# Designing a minibinder for a DUF2383 domain-containing protein

The target is a DUF2383 domain-containing protein from Pseudomonadota.

Target sequence: MVTTSTTMEPLSARIPSDLYLWLAQLQVEGATTNSDKLRVLLGQLKRHHDGALDYVAAHAWARDTTGRLRESLVRTEGQTGRHSDVLNAMLDHVTTCLAIVVSNAPASEQEAARLEDLLVRRGFALSEMLLRQATTAQASAYDPGVVQRHAAATLELAQTIQSPLSKGA

Starting binder sequence: SEELRRLYEEVYERLRGDVDDAVDVFLQYFRDKGKNVNESIRSAVRSYFNEVREVSEELGLSEEDVLKLIRMLEESYRPLIQ

Co-folded model of the target and the binder:
């Protein structure tokens, strides 16, 4: 019962120079010293290890992990004047799925089935967005044909599902 | 701050209706600060808010959790939007 979370303990370690320099240059929200950065990073690692991330914390972790790409896309539009709704939707889909997976550890078949249902729903939400891009001019893509180029097999299967076994092929 | 808290609360209320209204409120905050909001940023914000609304319903997220997700987006774009 003695709480150790409010007591600070010293930590000493030797690390390779390139890792030290990387840590010194790393930007961590709310942390400026290497000590503060280590505290934040170790806290995140512990929560991940313990399976103790709730969805919001897991989402924060996933979004930080994809942050470099998001920064690059903002700069690319600033330079070119073009953007991709498709790519943004894909990034958010990946981020959300990571957050769901990291924040859910099913302990039963019933919980696993609920997770399955949730992830399948997320997959079809992305599919709907992609098909909207292919059928309208409302969503941009760097390559206007990217969805149409890859959708053919999926559309064929979708027709098979909608046309139940009325044919013996 | 109080201004940011009002922003997050207003975005939250708009997310319960038309996502584009929430996007407009969120981006207007940056425009009122003189920031340049390009189409990549608008696209990313719209995508994020669509996901937040859908996932909040699917997972039963509290208002507090949704407000944290909105704050997270604002904090993410604060250094990127100049």
């Amino acid at each position: 019962m003695v709480t150790t979370s409010t007591t600070m303990e010293p930590l000493s370690a030797r690390i390779p120079s390139d890792l030290y320099l990387w840590l010194a240059q790393l930007q961590v929200e709310g942390a400026t010293t290497n000590s503060d950065k280590l505290r934040v990073l170790l806290g995140q690692l512990k929560r991940h290890h313990d399976g103790a991330l709730d969805y919001v914390a897991a989402h924060a972790w996933a979004r930080d992990t994809t942050g470099r790409l998001r920064e690059s896309l903002v700069r690319t539009e600033g330079q070119t004047g073009r953007h991709s709704d498709v790519l943004n939707a894909m990034l958010d889909h990946v981020t959300t799925c990571l957050a769901i997976v990291v924040s859910n550890a099913p302990a039963s078949e019933q919980e696993a089935a609920r997770l399955e249902d949730l992830l399948v729903r997320r997959g079809f939400a992305l599919s709907e967005m992609l098909l909207r891009q292919a059928t309208t001019a409302q969503a941009s893509a760097y390559d206007p044909g990217v969805v149409q180029r890859h959708a053919a097999a999926t559309l064929e299967l979708a027709q098979t599902i909608q046309s139940p076994l009325s044919k013996g092929a | 701050s109080e201004e940011l808290r009002r922003l997050y609360e207003e975005v939250y209320e708009r997310l319960r209706g038309d996502v584009d209204d929430a996007v407009d409120v969120f981006l207007q905050y940056f425009r009122d600060k003189g920031k340049n909001v390009n189409e990549s940023i608008r696209s990313a914000v719209r995508s994020y808010f669509n996901e937040v609304r859908e996932v909040s319903e699917e997972l039963g997220l509290s208002e507090e959790d949704v407000l944290k997700l909105i704050r997270m987006l604002e904090e993410s774009y604060r250094p990127l939007i100049q």

All structures and binding effects described here are predicted by computation, and none has been measured.

1. What does Leu80Tyr do near the end of the binder's helix 4? The modelled interaction stays about the same, so the starting design remains the current lead. Leucine rests against target Glu71, whereas tyrosine lies on target Val74. The larger ring seems to trade one contact for another of similar worth.

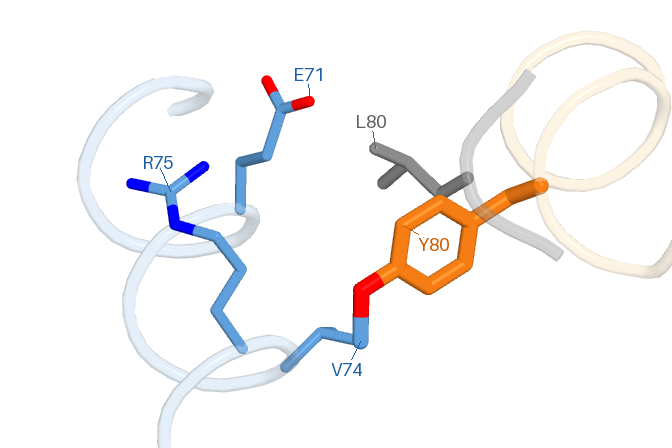
Leu80Tyr, with the old side chain in gray, the new one in orange, and target Glu71, Val74 and Arg75 in blue. These views use one predicted model apiece and draw its polar contacts as dashes; some don't hold up in repeat predictions, and the text doesn't count them.

2. How does the charge reversal Glu51Arg fare in binder helix 3? It makes little difference to the modelled interaction and is not kept. Both side chains pack against target Asp92, but glutamate's salt bridge to target Arg122 gives way to neighboring positive charges. Having arginine beside the acidic Asp92 may offset that cost.

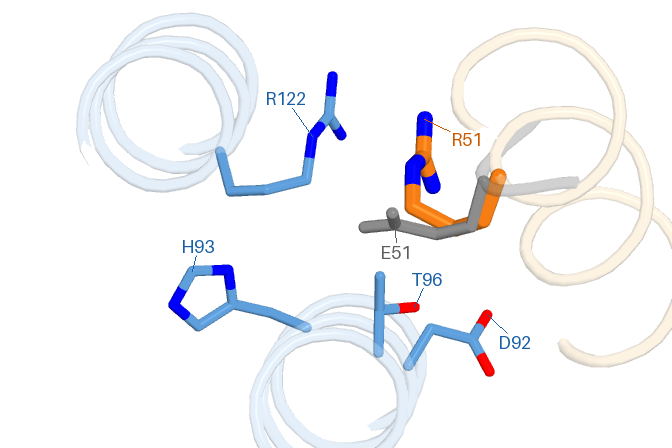
Glu51Arg beside target Asp92, His93, Thr96 and Arg122.

3. What happens when Leu80Arg puts a positive charge near the binder's end? Predicted strength holds level, and the current lead stands. Like tyrosine, arginine shifts from target Glu71 to Val74. Elsewhere, binder Glu51 gains a hydrogen bond to target Thr96, while hydrogen bonds to target Asn88 and Asp92 are lost, with no apparent net benefit.

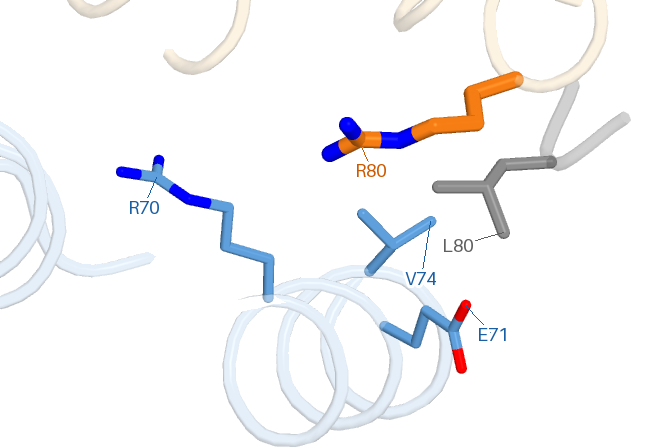
Leu80Arg with target Arg70, Glu71 and Val74.

4. What comes of Met72Ile in the middle of binder helix 4? The modelled interaction gets stronger, and this design becomes the current lead. Isoleucine sits on target Ala60, as methionine does. In addition, binder Tyr48 gains a hydrogen bond to target His59, and binder Ser40 meets target His83. The branched, less flexible side chain may help seat the helices against the target.

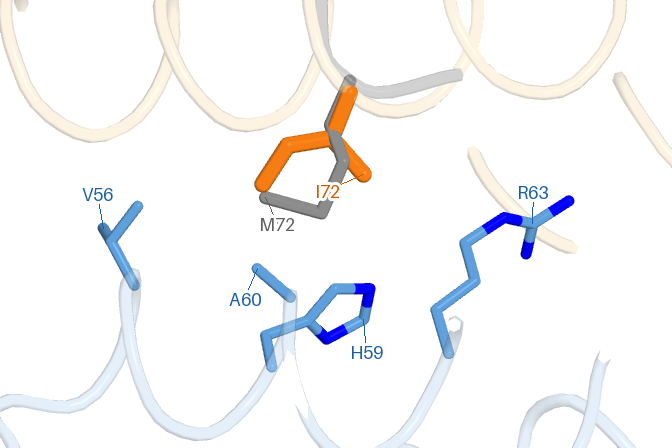
Met72Ile among target Val56, His59, Ala60 and Arg63.

5. How do Glu58Lys in binder helix 3 and Ser76Ile in helix 4 act together? The modelled interaction becomes much weaker, and both are discarded. In the current lead, Glu58 forms salt bridges with target Arg121 and Arg122, and Ser76 hydrogen-bonds to target Arg63. The new design cannot be placed reliably on the target, so its contacts are unknown. Lysine would face positive charges and isoleucine lacks serine's hydroxyl, so either could be responsible.

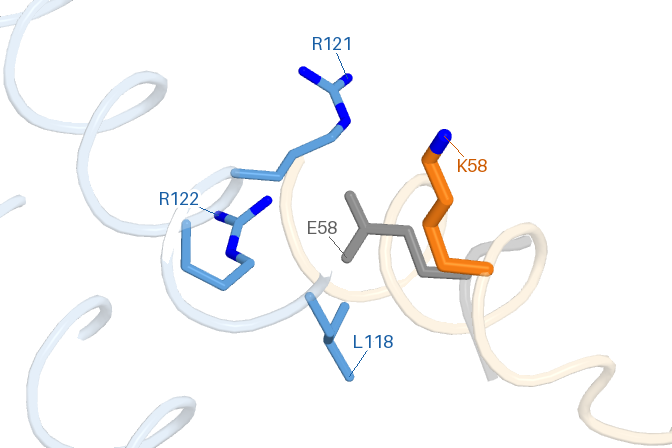
Glu58Lys with target Leu118, Arg121 and Arg122.

6. What is the effect of Leu59Phe at the end of binder helix 3? It weakens the modelled interaction, so leucine stays. Phenylalanine retains the contact with target Tyr55 and also reaches target Ile100, Asn104 and Leu118. However, binder Glu58 loses its salt bridge to target Arg122, and binder Leu61 comes away from Tyr55. The ring may make room for itself at the expense of more useful neighbors.

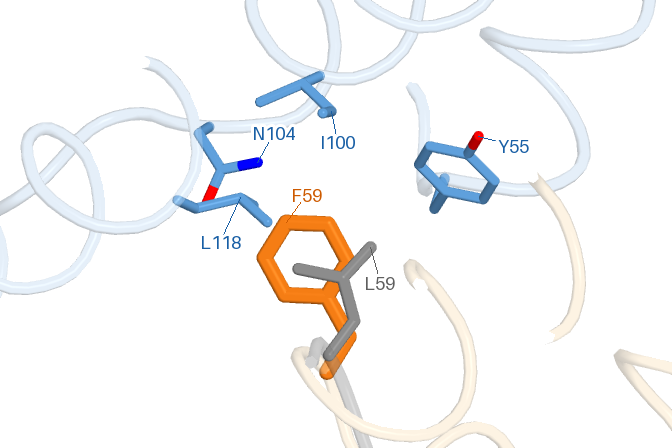
Leu59Phe among target Tyr55, Ile100, Asn104 and Leu118.

7. What follows from Leu61Tyr, in the loop joining binder helices 3 and 4? The result is a far weaker modelled interaction, and the replacement is dropped. Leucine lies against target Tyr55, but the tyrosine design has no dependable bound arrangement to compare. One possibility is that this turn cannot fit a longer, rigid side chain with a polar tip.

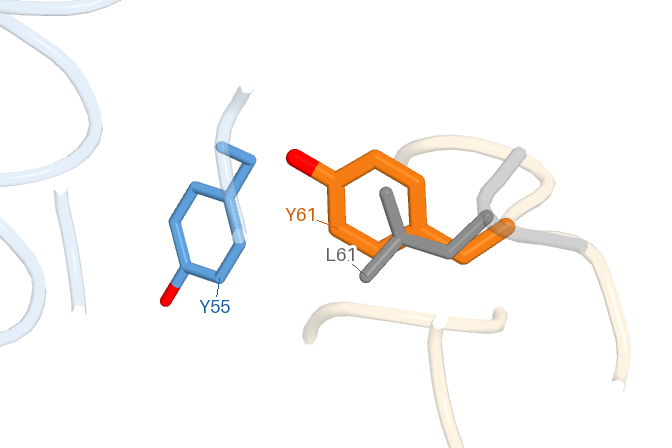
Leu61Tyr next to target Tyr55.

8. How does the interface respond to Asp65Met early in binder helix 4? The modelled interaction is essentially unchanged, and aspartate is retained. Either residue packs against target Val56. Methionine might seem the more natural partner for a nonpolar valine, but it finds no additional target residue to touch.

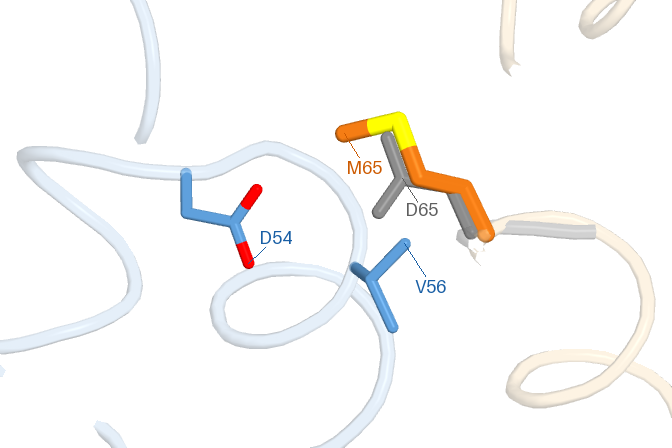
Asp65Met near target Asp54 and Val56.

9. What does Tyr77Ala, which removes a ring from binder helix 4, do? It leaves the modelled interaction about as strong as before and is not carried forward. Tyrosine only grazes target Arg63, and alanine makes no lasting contact. The ring therefore appears to contribute little to the interface in the current lead.

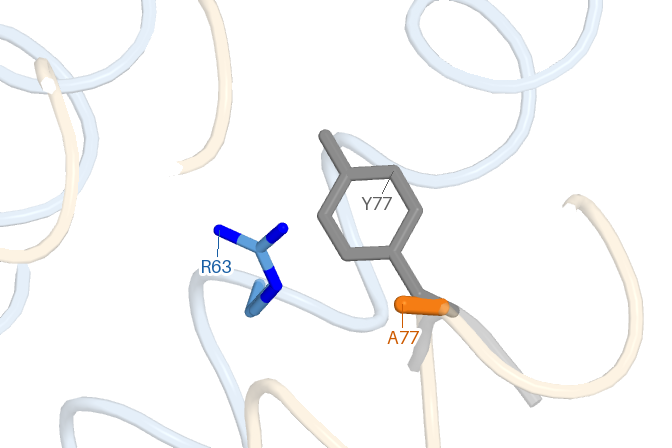
Tyr77Ala with target Arg63.

10. What if Glu58Leu and Leu59Glu swap neighboring side chains in binder helix 3? The modelled interaction gets weaker, and the current lead holds. Leu58 still touches target Leu118 but cannot form glutamate's salt bridges to target Arg121 and Arg122. Glu59 gives up leucine's packing on target Tyr55 and merely brushes target Asn104. The placement of acidic and nonpolar groups seems to matter, though the two effects cannot be separated.

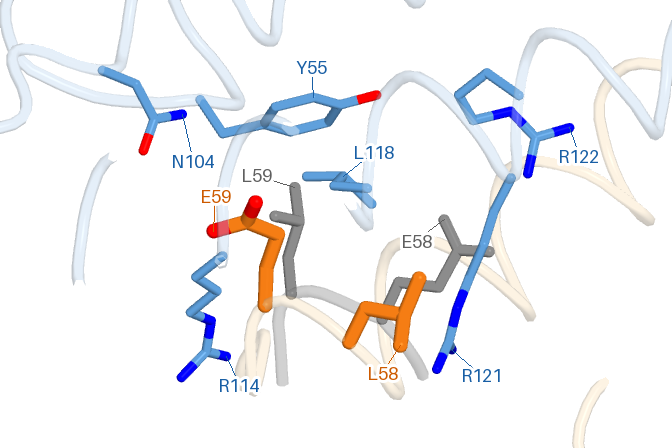
Glu58Leu and Leu59Glu with target Tyr55, Asn104, Arg114, Leu118, Arg121 and Arg122.

11. Does Ser43Arg, early in binder helix 3, change anything? Predicted strength scarcely moves, so serine stays. Its hydrogen bonds to target Asp85 and Asn88 are exchanged for arginine's salt bridge to target Glu77 and hydrogen bond to target His83. This polar patch seems to offer comparable partners to a short side chain and a long one.

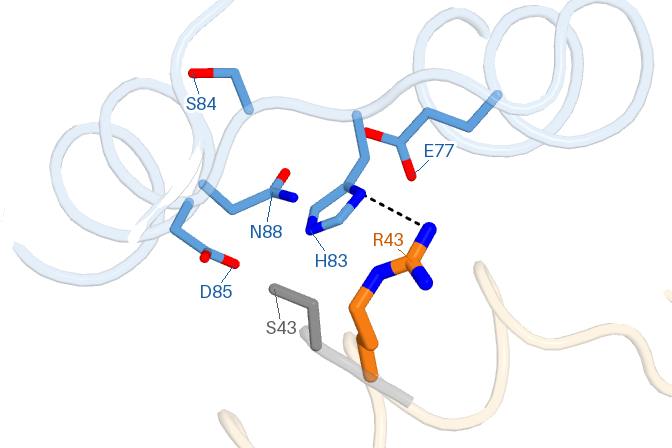
Ser43Arg beside target Glu77, His83, Ser84, Asp85 and Asn88.

12. How does a design with both Tyr48Asp and Glu54Asp in binder helix 3 fare? Its modelled interaction is much weaker, and neither replacement is kept. Tyr48 lies against target His59 and Arg63, with a backbone hydrogen bond to target Asp92, while Glu54 pairs with target Arg122. No trustworthy placement emerges for the new design. Losing the ring, adding an acid near Asp92 and shortening the reach toward Arg122 could each contribute.

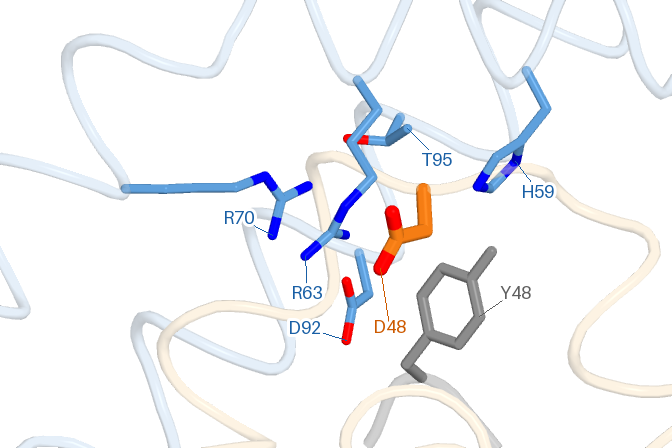
Tyr48Asp, overlaid on the earlier design's pose, with target His59, Arg63, Arg70, Asp92 and Thr95.

13. What results from pairing Phe30Tyr in binder helix 2 with Glu39Leu at the start of helix 3? The modelled interaction strengthens, and both enter the current lead. Position 30 has no steady contact with the target in either form. Glu39 only skims target Glu77 and His83, whereas leucine settles against His83, and binder Ile41 and Tyr77 now touch target Val74. Removing an acid near Glu77 may help, but neither replacement can be credited alone.

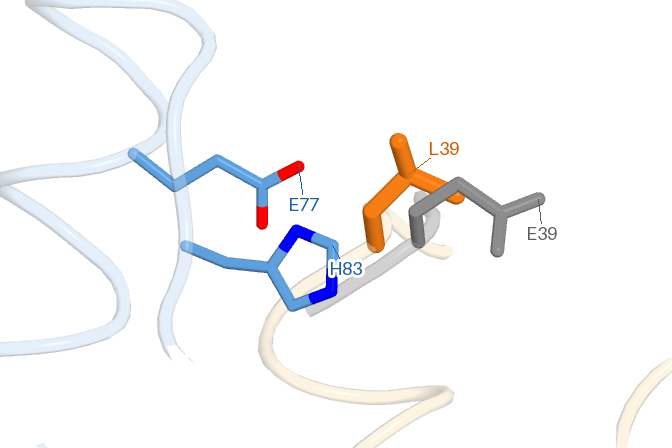
Glu39Leu near target Glu77 and His83.

14. What does the bulkier side chain of Ser40Tyr do in binder helix 3? The modelled interaction is neither clearly stronger nor weaker, and serine remains. Serine packs against target Glu77 and makes a backbone hydrogen bond to target Asn88. Tyrosine keeps both partners and spreads over target Leu73, Val74 and His83. Meanwhile, binder Tyr77 leaves Val74 and binder Val55 leaves target Arg122, which may cancel the gain.

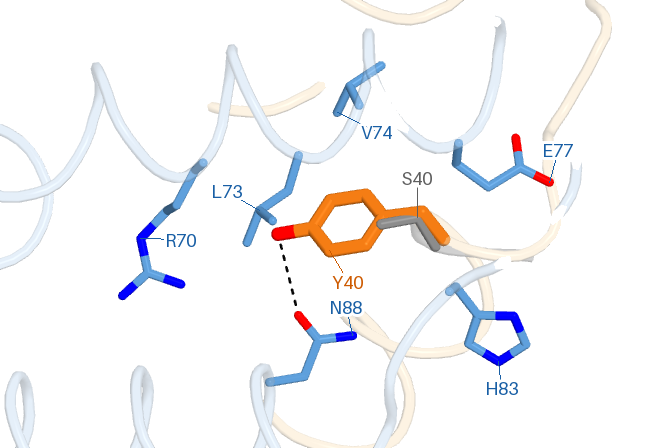
Ser40Tyr among target Arg70, Leu73, Val74, Glu77, His83 and Asn88.

15. What happens when Val55Thr exchanges a methyl group for a hydroxyl in binder helix 3? A stronger modelled interaction makes this design the current lead. Valine touches target Tyr55 and Arg122, while threonine keeps only Arg122, and binder Glu58 loses its salt bridge to target Arg121. A small polar residue may suit these charged surroundings, but the contacts do not explain the gain.

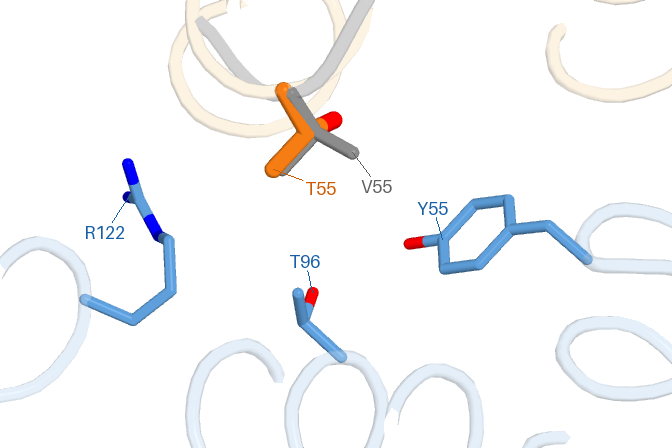
Val55Thr with target Tyr55, Thr96 and Arg122.

16. How does Leu80Glu fare near the end of binder helix 4? The modelled interaction weakens, so leucine is kept. In the current lead it rests on target Glu71 and Val74, whereas glutamate loses that packing and brings its negative charge close to Glu71. Since tyrosine and arginine also leave Glu71 in earlier designs without penalty, the likely cause is repulsion, the loss of Val74, or both.

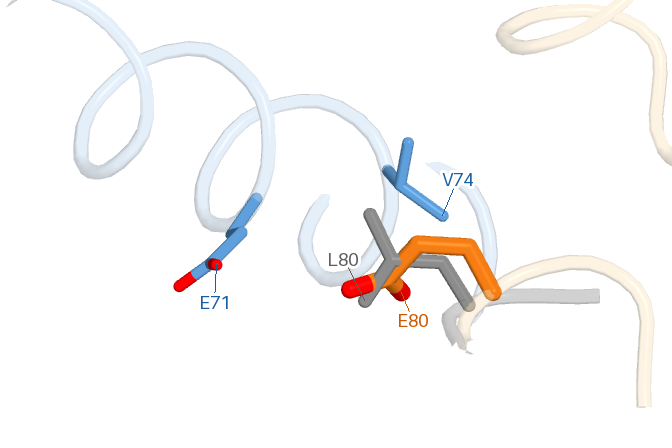
Leu80Glu beside target Glu71 and Val74.

17. What do Glu57Gly in binder helix 3 and Glu63Arg in helix 4 do together? They make the modelled interaction stronger, and both join the current lead. Neither position holds a contact with the target before or after, although binder Leu59 now reaches target Ile100. An adjustment around the intervening loop, or the binder's reduced negative charge, might account for the gain. Each replacement's share is unknown.

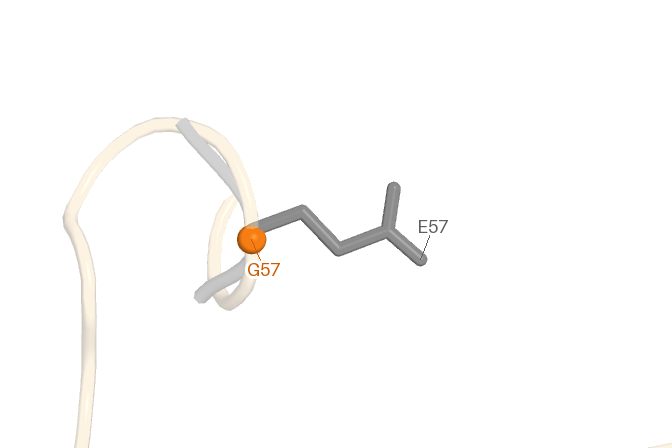
Glu57Gly, with no target residue near enough to be drawn.

18. What is the combined effect of Ser40Arg in binder helix 3 and Arg71Glu in helix 4? The modelled interaction gets far weaker, and both are set aside. Arg40 turns serine's hydrogen bond with target Glu77 into a salt bridge and also contacts target Val74, His83 and Asn88. Binder position 71 has no stable target contact either way. Elsewhere, binder Ser43, Leu59 and Tyr77 lose their packing on target His83, Ile100 and Val74, respectively. Arginine may displace its neighbors or the charge reversal may act indirectly, but bulk alone is an unlikely cause, since tyrosine is tolerated at position 40.

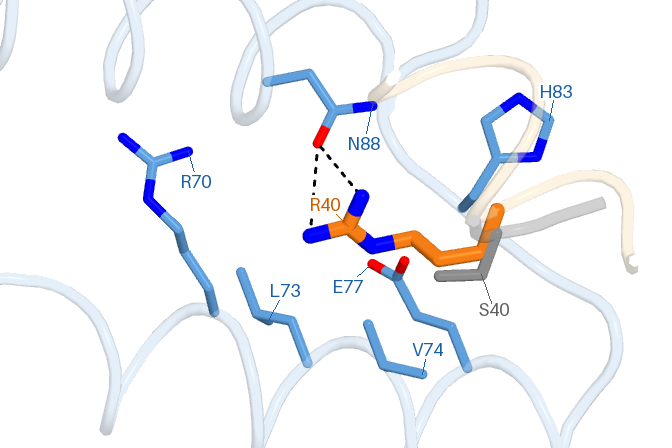
Ser40Arg among target Arg70, Leu73, Val74, Glu77, His83 and Asn88.

The best overall is design 17, which carries Phe30Tyr, Glu39Leu, Val55Thr, Glu57Gly, Glu63Arg and Met72Ile. Its modelled interaction is much stronger than that of the starting design, and its interface is predicted with confidence.

Final binder sequence: SEELRRLYEEVYERLRGDVDDAVDVFLQYYRDKGKNVNLSIRSAVRSYFNEVRETSGELGLSREDVLKLIRILEESYRPLIQ

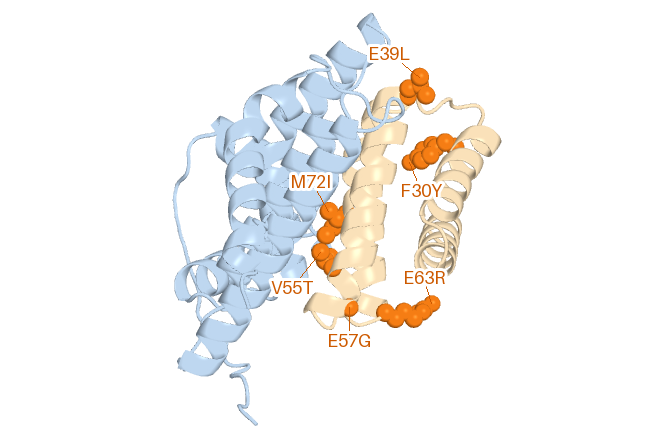
The whole final complex, with the target in pale blue, the binder in pale orange, and side chains that differ from the start as orange spheres.

Against this target, the predictions favor an interface carried by binder helices 3 and 4 and the loop between them. On helix 3, they favor acidic side chains facing target Arg121 and Arg122, supplied by Glu54 and Glu58, although replacements at these positions are tested only in pairs. Binder Ser40, Ser43 and Ser47 provide hydrogen bonds along target Glu77, Asp85, Asn88 and Asp92, while the aromatic ring of binder Tyr48 covers target His59 and Arg63. At binder position 55, threonine is preferred to valine.

For nonpolar packing, the predictions favor leucine at binder positions 59 and 61 against target Tyr55, and isoleucine over methionine at position 72 against target Ala60. Binder position 80 accepts leucine, tyrosine or arginine beside target Val74. The favored design also sheds glutamates at binder positions 39, 57 and 63, though their individual effects are unresolved.

The predictions argue against aromatic rings at binder positions 59 and 61 and an acid at 80. They also disfavor the paired replacements that remove binder Tyr48 or Glu58, and Ser40Arg combined with Arg71Glu. A larger side chain that touches more of the target is no guarantee of stronger predicted binding, especially when its neighbors lose their own contacts.